# Designing a minibinder for a DUF2799 protein

The target is a DUF2799 domain-containing protein from Hyphomicrobiales.

Target sequence: MKGFARSVWVVSALAASAMALSTCATLNEDECKAADWYQLGQSDGGAGQPSNYVELHREACAKHGIPVNDTLWFQGWQLGIRVYCTPQNGLQVGRDGQSYKSSCPVDLAPEFLNAYQVGKRVFDARKELNEARSKLRKALDDLADAKDDDRQRLTIEAEALRTQVFGAEIRVQSAEANYDRYLADLSRGY

Starting binder: SNQEELERAQRLYLRLADELEQQLKKDAADPDASDAEKERQPERAIRAKKEIARVKARIQELQRQ

Co-folded model of the target and the binder:
């Protein structure tokens, strides 16, 4: 047995592609059989799913020979999506960093998106701060372990990261102030 | 007002910090800088850092009010 190059990584990469195909079903057979299509539509719309989301259910249930009632699903969806597409919910889901799936009807989308973006700026600013703090912590750990040759360079890097962290704190404070003002304006509208 | 002064100081801090970062990147990326320019790079950075520190201290003072 000899020192042959055992670079078999190329063969292994081909096998991984075949395993992803069957894990995407939105409903199993029992769920297809028992479905209340109106309530499922209302739940999907209330989660902000787009109006074509029912096609995933159709694919999932077609595997079992079970039809989807598109009409009932869409009727429920119309109720659910109008609950999702409020400015109050836009503000909340934006602050939580949830993805917007371009699902809101044209009469609701502008007000929803304005609120969503106000919330999303808070989320993005907080994420930036957390990332800056993580970089600073790593730089301080590296500096603590530094050899003499690296110490000055790592000190300069840590100083730059402290400046970035303080700037990110300012951006969070600014985004939060804007969020609070927007929320107060929404409350006065009632 | 105190809030307006705080916001102005915060905007100034962000501008100065960004300008310093951009200048340091430019200086690090310029291998053809003259000997005179290479001597001026540390002095500019020191002055910028001192100004940034003063603005940070002002922000912290305004936040205590």
């Amino acid at each position: 047995m000899k020192g042959f190059a055992r670079s078999v990584w190329v063969v292994s990469a081909l096998a991984a592609s075949a395993m992803a195909l069957s894990t995407c079903a939105t409903l199993n057979e029992d769920e297809c059989k028992a479905a209340d299509w109106y309530q499922l539509g209302q739940s999907d719309g209330g989660a902000g799913q787009p109006s074509n989301y029912v096609e995933l259910h159709r694919e999932a249930c077609a595997k079992h020979g079970i039809p989807v009632n598109d009409t009932l699903w869409f009727q429920g969806w119309q109720l659910g999506i109008r609950v999702y597409c409020t400015p109050q919910n836009g503000l909340q889901v934006g602050r939580d960093g949830q993805s917007y799936k371009s699902s809101c009807p044209v009469d609701l989308a502008p007000e929803f998106l304005n609120a969503y973006q106000v919330g999303k700026r808070v989320f993005d600013a907080r994420k930036e701060l957390n990332e800056a703090r993580s970089k600073l912590r790593k730089a301080l750990d590296d500096l603590a372990d530094a050899k003499d040759d690296d110490r000055q360079r790592l000190t300069i890097e840590a100083e730059a990261l402290r400046t970035q962290v303080f700037g990110a704190e300012i951006r969070v404070q600014s985004a939060e102030a804007n969020y609070d003002r927007y929320l107060a304006d929404l409350s006065r509208g009632y | 007002s105190n809030q307006e002064e705080l916001e102005r100081a915060q905007r100034l801090y962000l501008r100065l910090a960004d300008e310093l970062e951009q200048q340091l990147k430019k200086d690090a990326a310029d291998p053809d800088a003259s000997d005179a320019e290479k001597e001026r790079q540390p002095e500019r950075a020191i002055r910028a850092k001192k100004e940034i520190a003063r603005v940070k201290a002002r922000i912290q003072e305004l936040q205590r009010q």

All structures and binding effects here are computed predictions, not measurements.

## Trial 1

Ile59, in the binder's second helix, rests against the target's Phe166. What does Ile59Thr do?

Result: The modelled interface deteriorates sharply, leaving no reliable binding position. Smaller, more polar threonine probably covers the aromatic ring poorly.

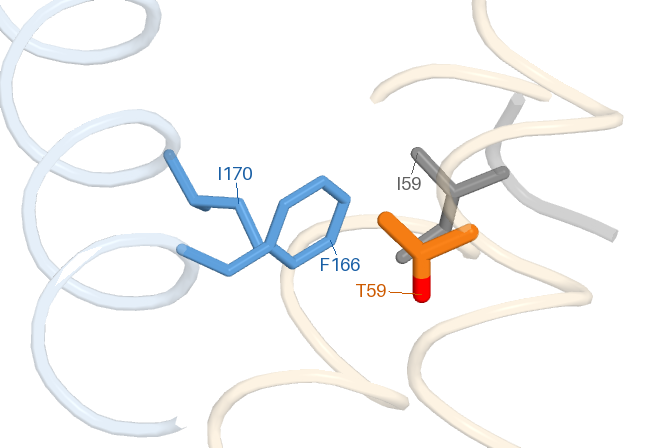
Ile59Thr overlaid on the earlier pose near Phe166 and Ile170 (old side chain gray, new orange, target residues blue). Throughout, dashed lines are the polar contacts of just the one model drawn; some don't hold up in repeat predictions, and the text doesn't count them.

## Trial 2

Leu14, in the binder's first helix, contacts the target's Gly167, Ile170 and Arg171, while Lys56 and Ile59 meet its Phe166. How does Leu14Ile/Lys56Phe/Ile59Lys fare?

Result: It is expected to reduce affinity greatly, and its placement is uncertain. Putting charge at hydrophobic position 59 may contribute, but no replacement is isolated.

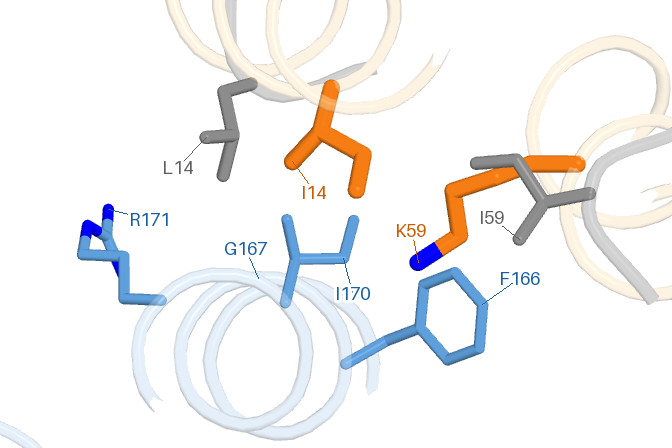
Leu14Ile and Ile59Lys overlaid on the earlier pose near target Phe166, Gly167, Ile170 and Arg171.

## Trial 3

Binder Tyr13 lies against the target's Thr163, Phe166, Gly167 and Ile170, hydrogen-bonding to Thr163's backbone. Glu21 grazes target Gln164, and Lys56 meets Phe166. What follows from Tyr13Trp/Glu21Gln/Lys56Arg?

Result: The modelled interface deteriorates badly. Trp13 keeps all four neighbours without the hydrogen bond, Arg56 still meets Phe166, and Gln21 makes no lasting contact. Binder Glu7 gains a salt bridge to target Arg181. These contacts do not readily explain so large a loss.

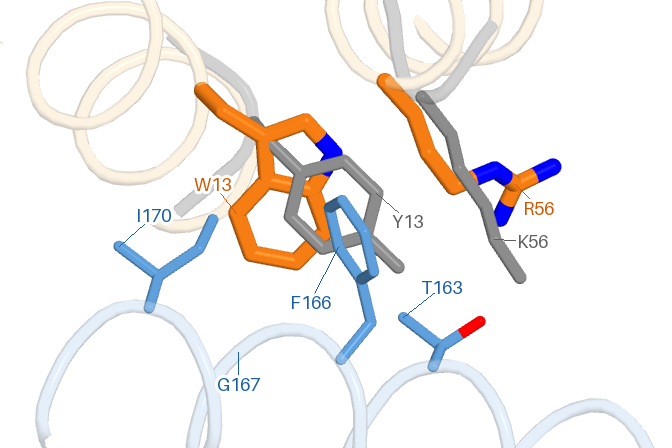
Tyr13Trp and Lys56Arg with target Thr163, Phe166, Gly167 and Ile170.

## Trial 4

Binder Gln10 touches the target's Ile170 and hydrogen-bonds to its Gln173; Tyr13 and Lys56 both meet Phe166. What about Gln10Val/Tyr13Met/Lys56Phe?

Result: This is expected to hurt considerably. Met13 retains only Phe166 and Ile170, while Val10 and Phe56 merely brush the target. The binder shifts, bringing Leu20 and Glu21 onto target Thr163 and taking Ile59 off Phe166. Losing the ring at 13 is one possible cause.

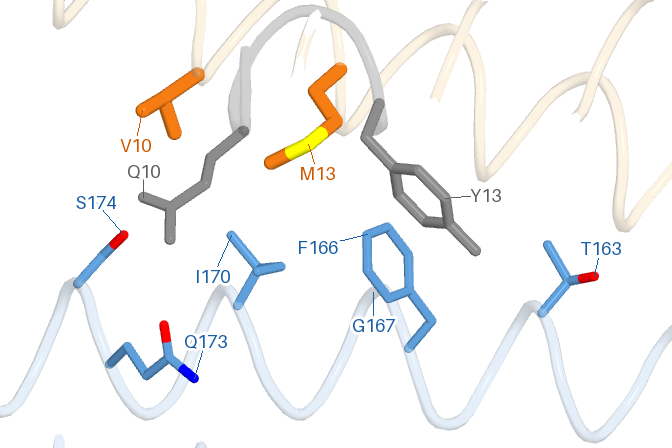
Tyr13Met and Gln10Val with target Thr163, Phe166, Gly167, Ile170 and Gln173.

## Trial 5

Binder Gln10 and Leu14 share the target's Ile170, and Glu21 skims its Gln164. How does Gln10Asn/Leu14Glu/Glu21Asp compare?

Result: Predicted affinity is greatly reduced, and no dependable pose emerges. Burying a carboxylate at 14 would be costly, though the two shortened side chains could also matter.

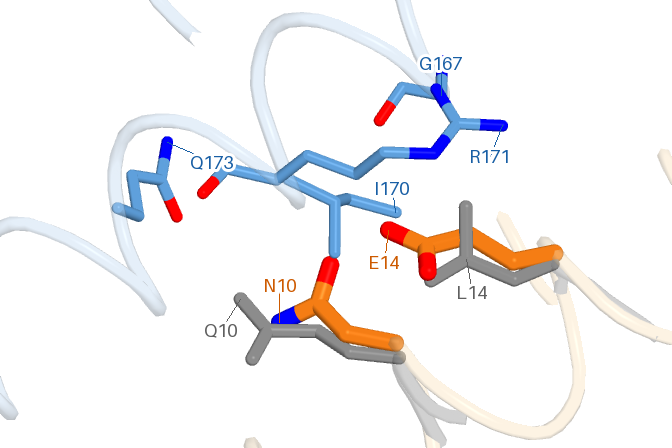
Leu14Glu and Gln10Asn overlaid on the earlier pose near target Gly167, Ile170, Arg171 and Gln173.

## Trial 6

Gln63, near the binder's C-terminus, hydrogen-bonds to the target's Gln173. What is the effect of Gln63Glu?

Result: The modelled interface deteriorates severely, with no convincing placement. Since the shape hardly changes, negative charge may be unwelcome here.

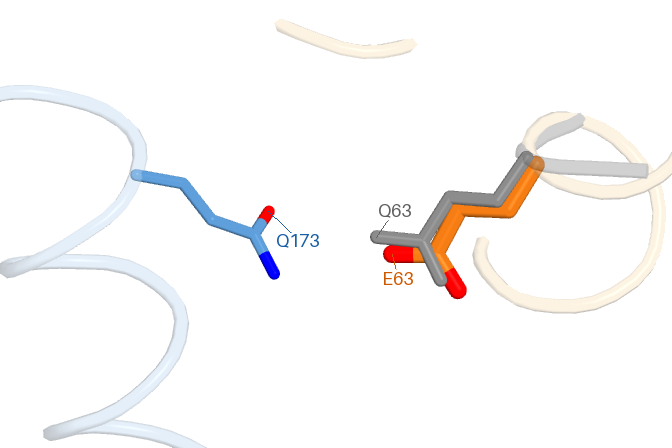
Gln63Glu overlaid on the earlier pose beside target Gln173.

## Trial 7

Binder Tyr13 combines ring packing with a hydrogen bond to the target's Thr163. Pro42 and Glu51, in the second helix, have no stable target contact. What does Tyr13Phe/Pro42Ala/Glu51Arg do?

Result: The modelled interface improves, and all three replacements enter the running best. Phe13 keeps the same four neighbours, so the hydrogen bond appears dispensable. Ala42 and Arg51 remain off the interface, although alanine may steady the helix. The credit cannot be divided.

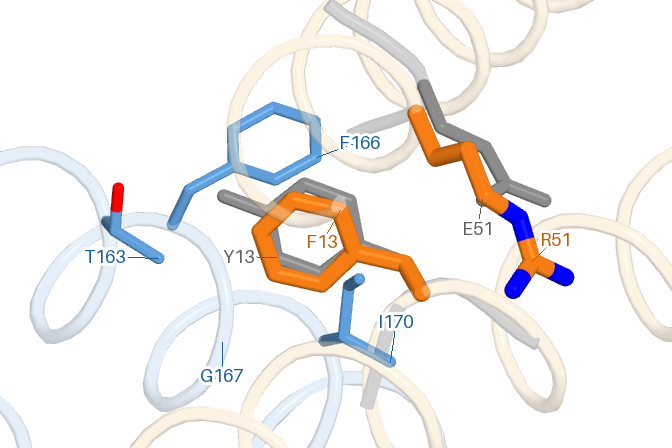
Tyr13Phe and Glu51Arg, with target Thr163, Phe166, Gly167 and Ile170.

## Trial 8

Binder Phe13 now covers the target's Thr163, Phe166, Gly167 and Ile170. How does Phe13Leu fare?

Result: It is expected to reduce affinity markedly. The binder sits differently, and Leu13 reaches only Phe166 and Ile170. Glycine has no side chain, so the surface at Gly167 probably suits a flat ring better.

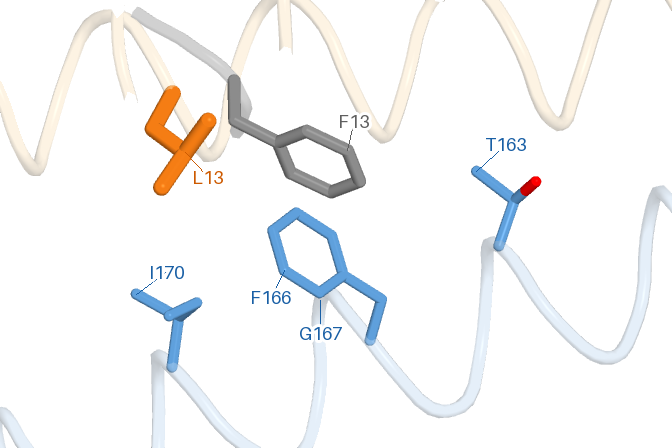
Phe13Leu with target Thr163, Phe166, Gly167 and Ile170.

## Trial 9

Binder Leu14 lies against the target's Gly167, Ile170 and Arg171. What happens with Leu14Ile alone?

Result: The modelled interface deteriorates substantially. Ile14 keeps Gly167 and Ile170 but misses Arg171. The residues are isomers, so branching nearer the backbone likely spoils the fit.

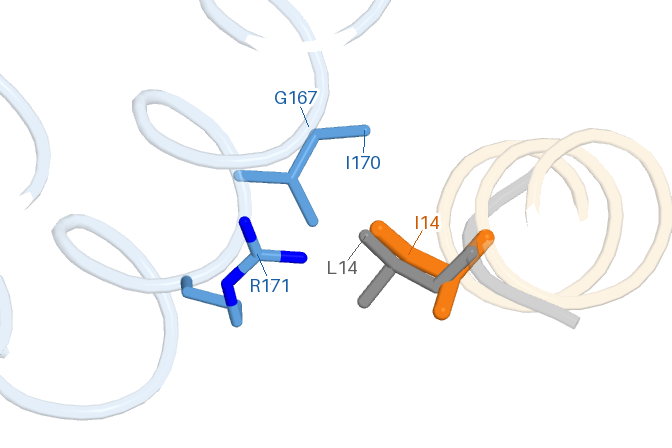
Leu14Ile with target Gly167, Ile170 and Arg171.

## Trial 10

The same binder leucine sits between the target's Ile170 and Arg171. What about Leu14Lys?

Result: A large reduction in affinity is expected, and the binder finds no reliable position. Lysine would bring positive charge onto a nonpolar patch beside an arginine.

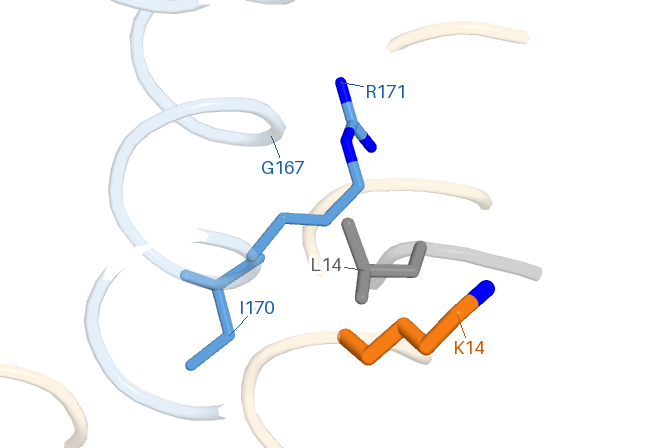
Leu14Lys with target Gly167, Ile170 and Arg171.

## Trial 11

Binder Leu14 also approaches the target helix at Gly167. What does Leu14Trp do?

Result: This is expected to hurt badly, and the pose becomes uncertain. The indole is probably too bulky for the space leucine fills.

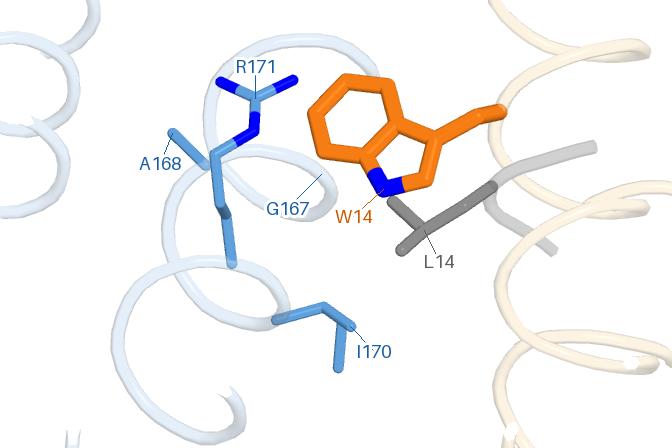
Leu14Trp with target Gly167, Ala168, Ile170 and Arg171.

## Trial 12

Binder Phe13 and Leu14 share the target's Gly167 and Ile170, while Lys56 meets its Phe166. What follows from Phe13Asp/Leu14Tyr/Lys56Tyr?

Result: The modelled interface deteriorates drastically, with no trustworthy placement. Charge at 13 and bulk at 14 are both plausible causes; Tyr56 cannot be judged separately.

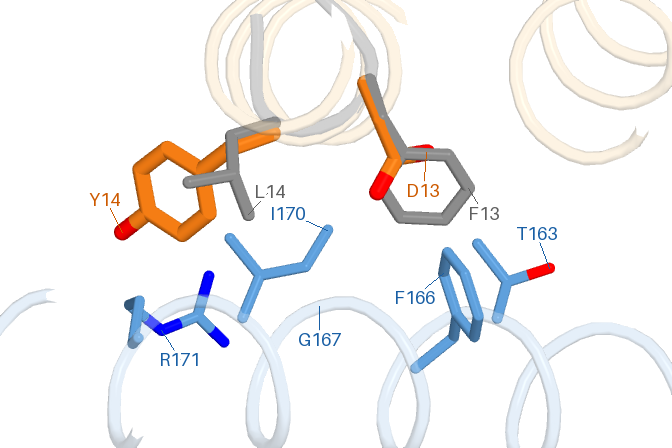
Phe13Asp and Leu14Tyr overlaid on the earlier pose near target Thr163, Phe166, Gly167, Ile170 and Arg171.

## Trial 13

In the running best, binder Gln63 only grazes the target's Gln173. How does Gln63Arg compare?

Result: Expected affinity is essentially unchanged, so Gln63 stays. Arg63 hydrogen-bonds to Gln173, but a bond at the interface's edge may gain little over bonding to water.

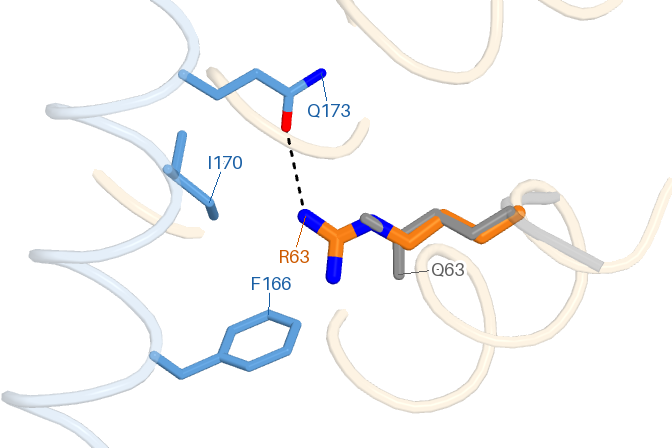
Gln63Arg with target Phe166, Ile170 and Gln173.

## Trial 14

Binder Ile52 and Gln63 lightly touch the target's Thr163 and Gln173, respectively, and Gln60 rests on its Phe166. What about Ile52Val/Gln60Glu/Gln63Asn?

Result: The modelled interface holds roughly level, and the running best stands. The binder adopts another pose, where none of the new residues keeps a stable contact. The old contacts may be minor, though the movement complicates that reading.

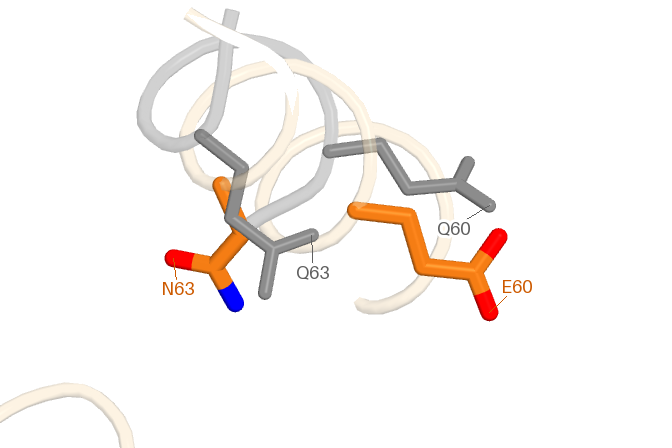
Gln60Glu and Gln63Asn, with the old binder overlaid on the new pose and no target residue close enough to draw.

## Trial 15

Binder Phe13 spans the target's surface from Thr163 to Ile170. What is the effect of Phe13Asn?

Result: Expected affinity is sharply reduced, and no pose is dependable. A small polar amide presumably cannot replace the ring's broad nonpolar face.

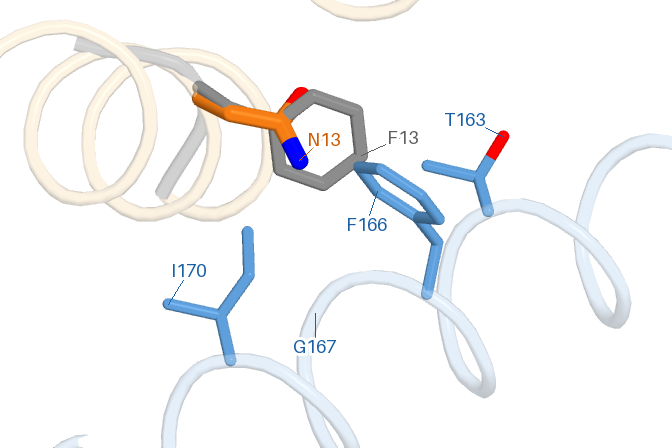
Phe13Asn overlaid on the earlier pose near target Thr163, Phe166, Gly167 and Ile170.

## Trial 16

Binder Lys49, in the second helix, initially formed a salt bridge with the target's Glu159 but now just brushes it. How does Lys49Leu fare?

Result: It is expected to enhance affinity and joins the running best. Leu49 nestles against Ile156 and Glu159. Binder Ala45 and Ile46 also reach Ile156, and Leu20 meets target Ala160, while Gln10 loses its hydrogen bond to Gln173. The added hydrophobic patch likely outweighs the polar losses.

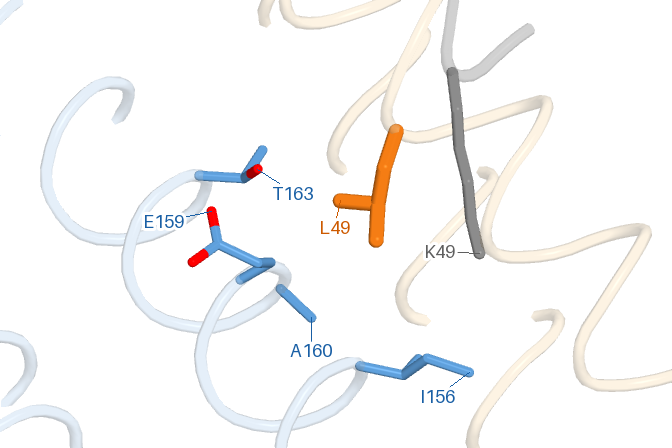
Lys49Leu with target Ile156, Glu159, Ala160 and Thr163.

## Trial 17

Binder Gln10 touches the target's Ile170, Ala45 its Ile156, and Leu49 both Ile156 and Glu159. What does Gln10His/Ala45Trp/Leu49Tyr do?

Result: The modelled interface deteriorates steeply. His10 and Trp45 keep their partners, while Tyr49 hydrogen-bonds to Glu159 but leaves Ile156. Binder Ile46 and Leu20 lose their contacts, suggesting that the larger rings pry this patch apart.

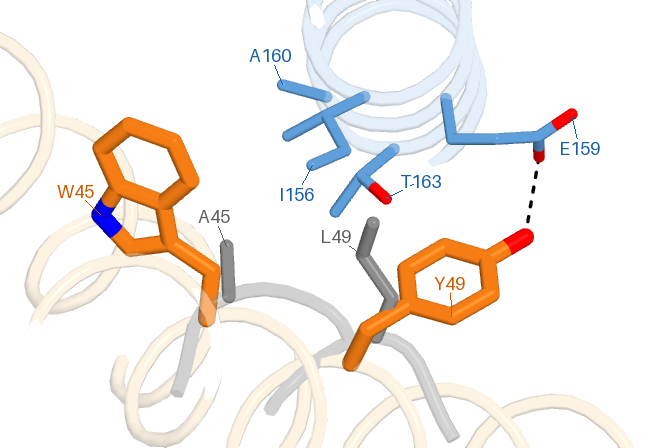
Leu49Tyr and Ala45Trp with target Ile156, Glu159, Ala160 and Thr163.

## The final design

The overall best comes from trial 16 and carries Tyr13Phe/Pro42Ala/Lys49Leu/Glu51Arg. Its modelled interface is confidently placed and greatly improved over the start.

Final binder: SNQEELERAQRLFLRLADELEQQLKKDAADPDASDAEKERQAERAIRALKRIARVKARIQELQRQ

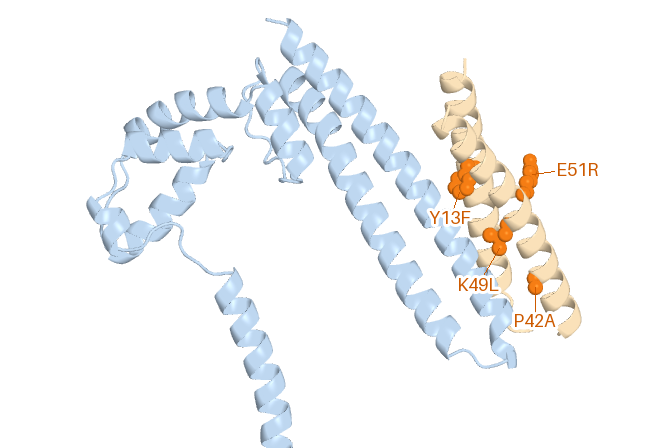
The final complex, target pale blue and binder pale orange, with side chains that differ from the start as orange spheres.

## What this target wants

The predictions favor closely fitted nonpolar packing along the target helix from Ile156 to Ile170. At binder position 13 they favor phenylalanine, whose ring covers the target's Thr163, Phe166, Gly167 and Ile170. At 14 they favor leucine, against Gly167 and Ile170, and at 59 isoleucine, against Phe166. Leucine at 49 extends the interface to Ile156, joined by binder Ala45 and Ile46. Binder Gln10, Leu20, Ile52 and Lys56 supply supporting contacts.

The predictions disfavor smaller or polar residues at 13, charge, bulk or altered branching at 14, threonine at 59 and glutamate at 63. Large rings at 45 and 49 are suspect, though tried only in combination. Extra hydrogen bonds and salt bridges appear to offer less than a snug hydrophobic fit.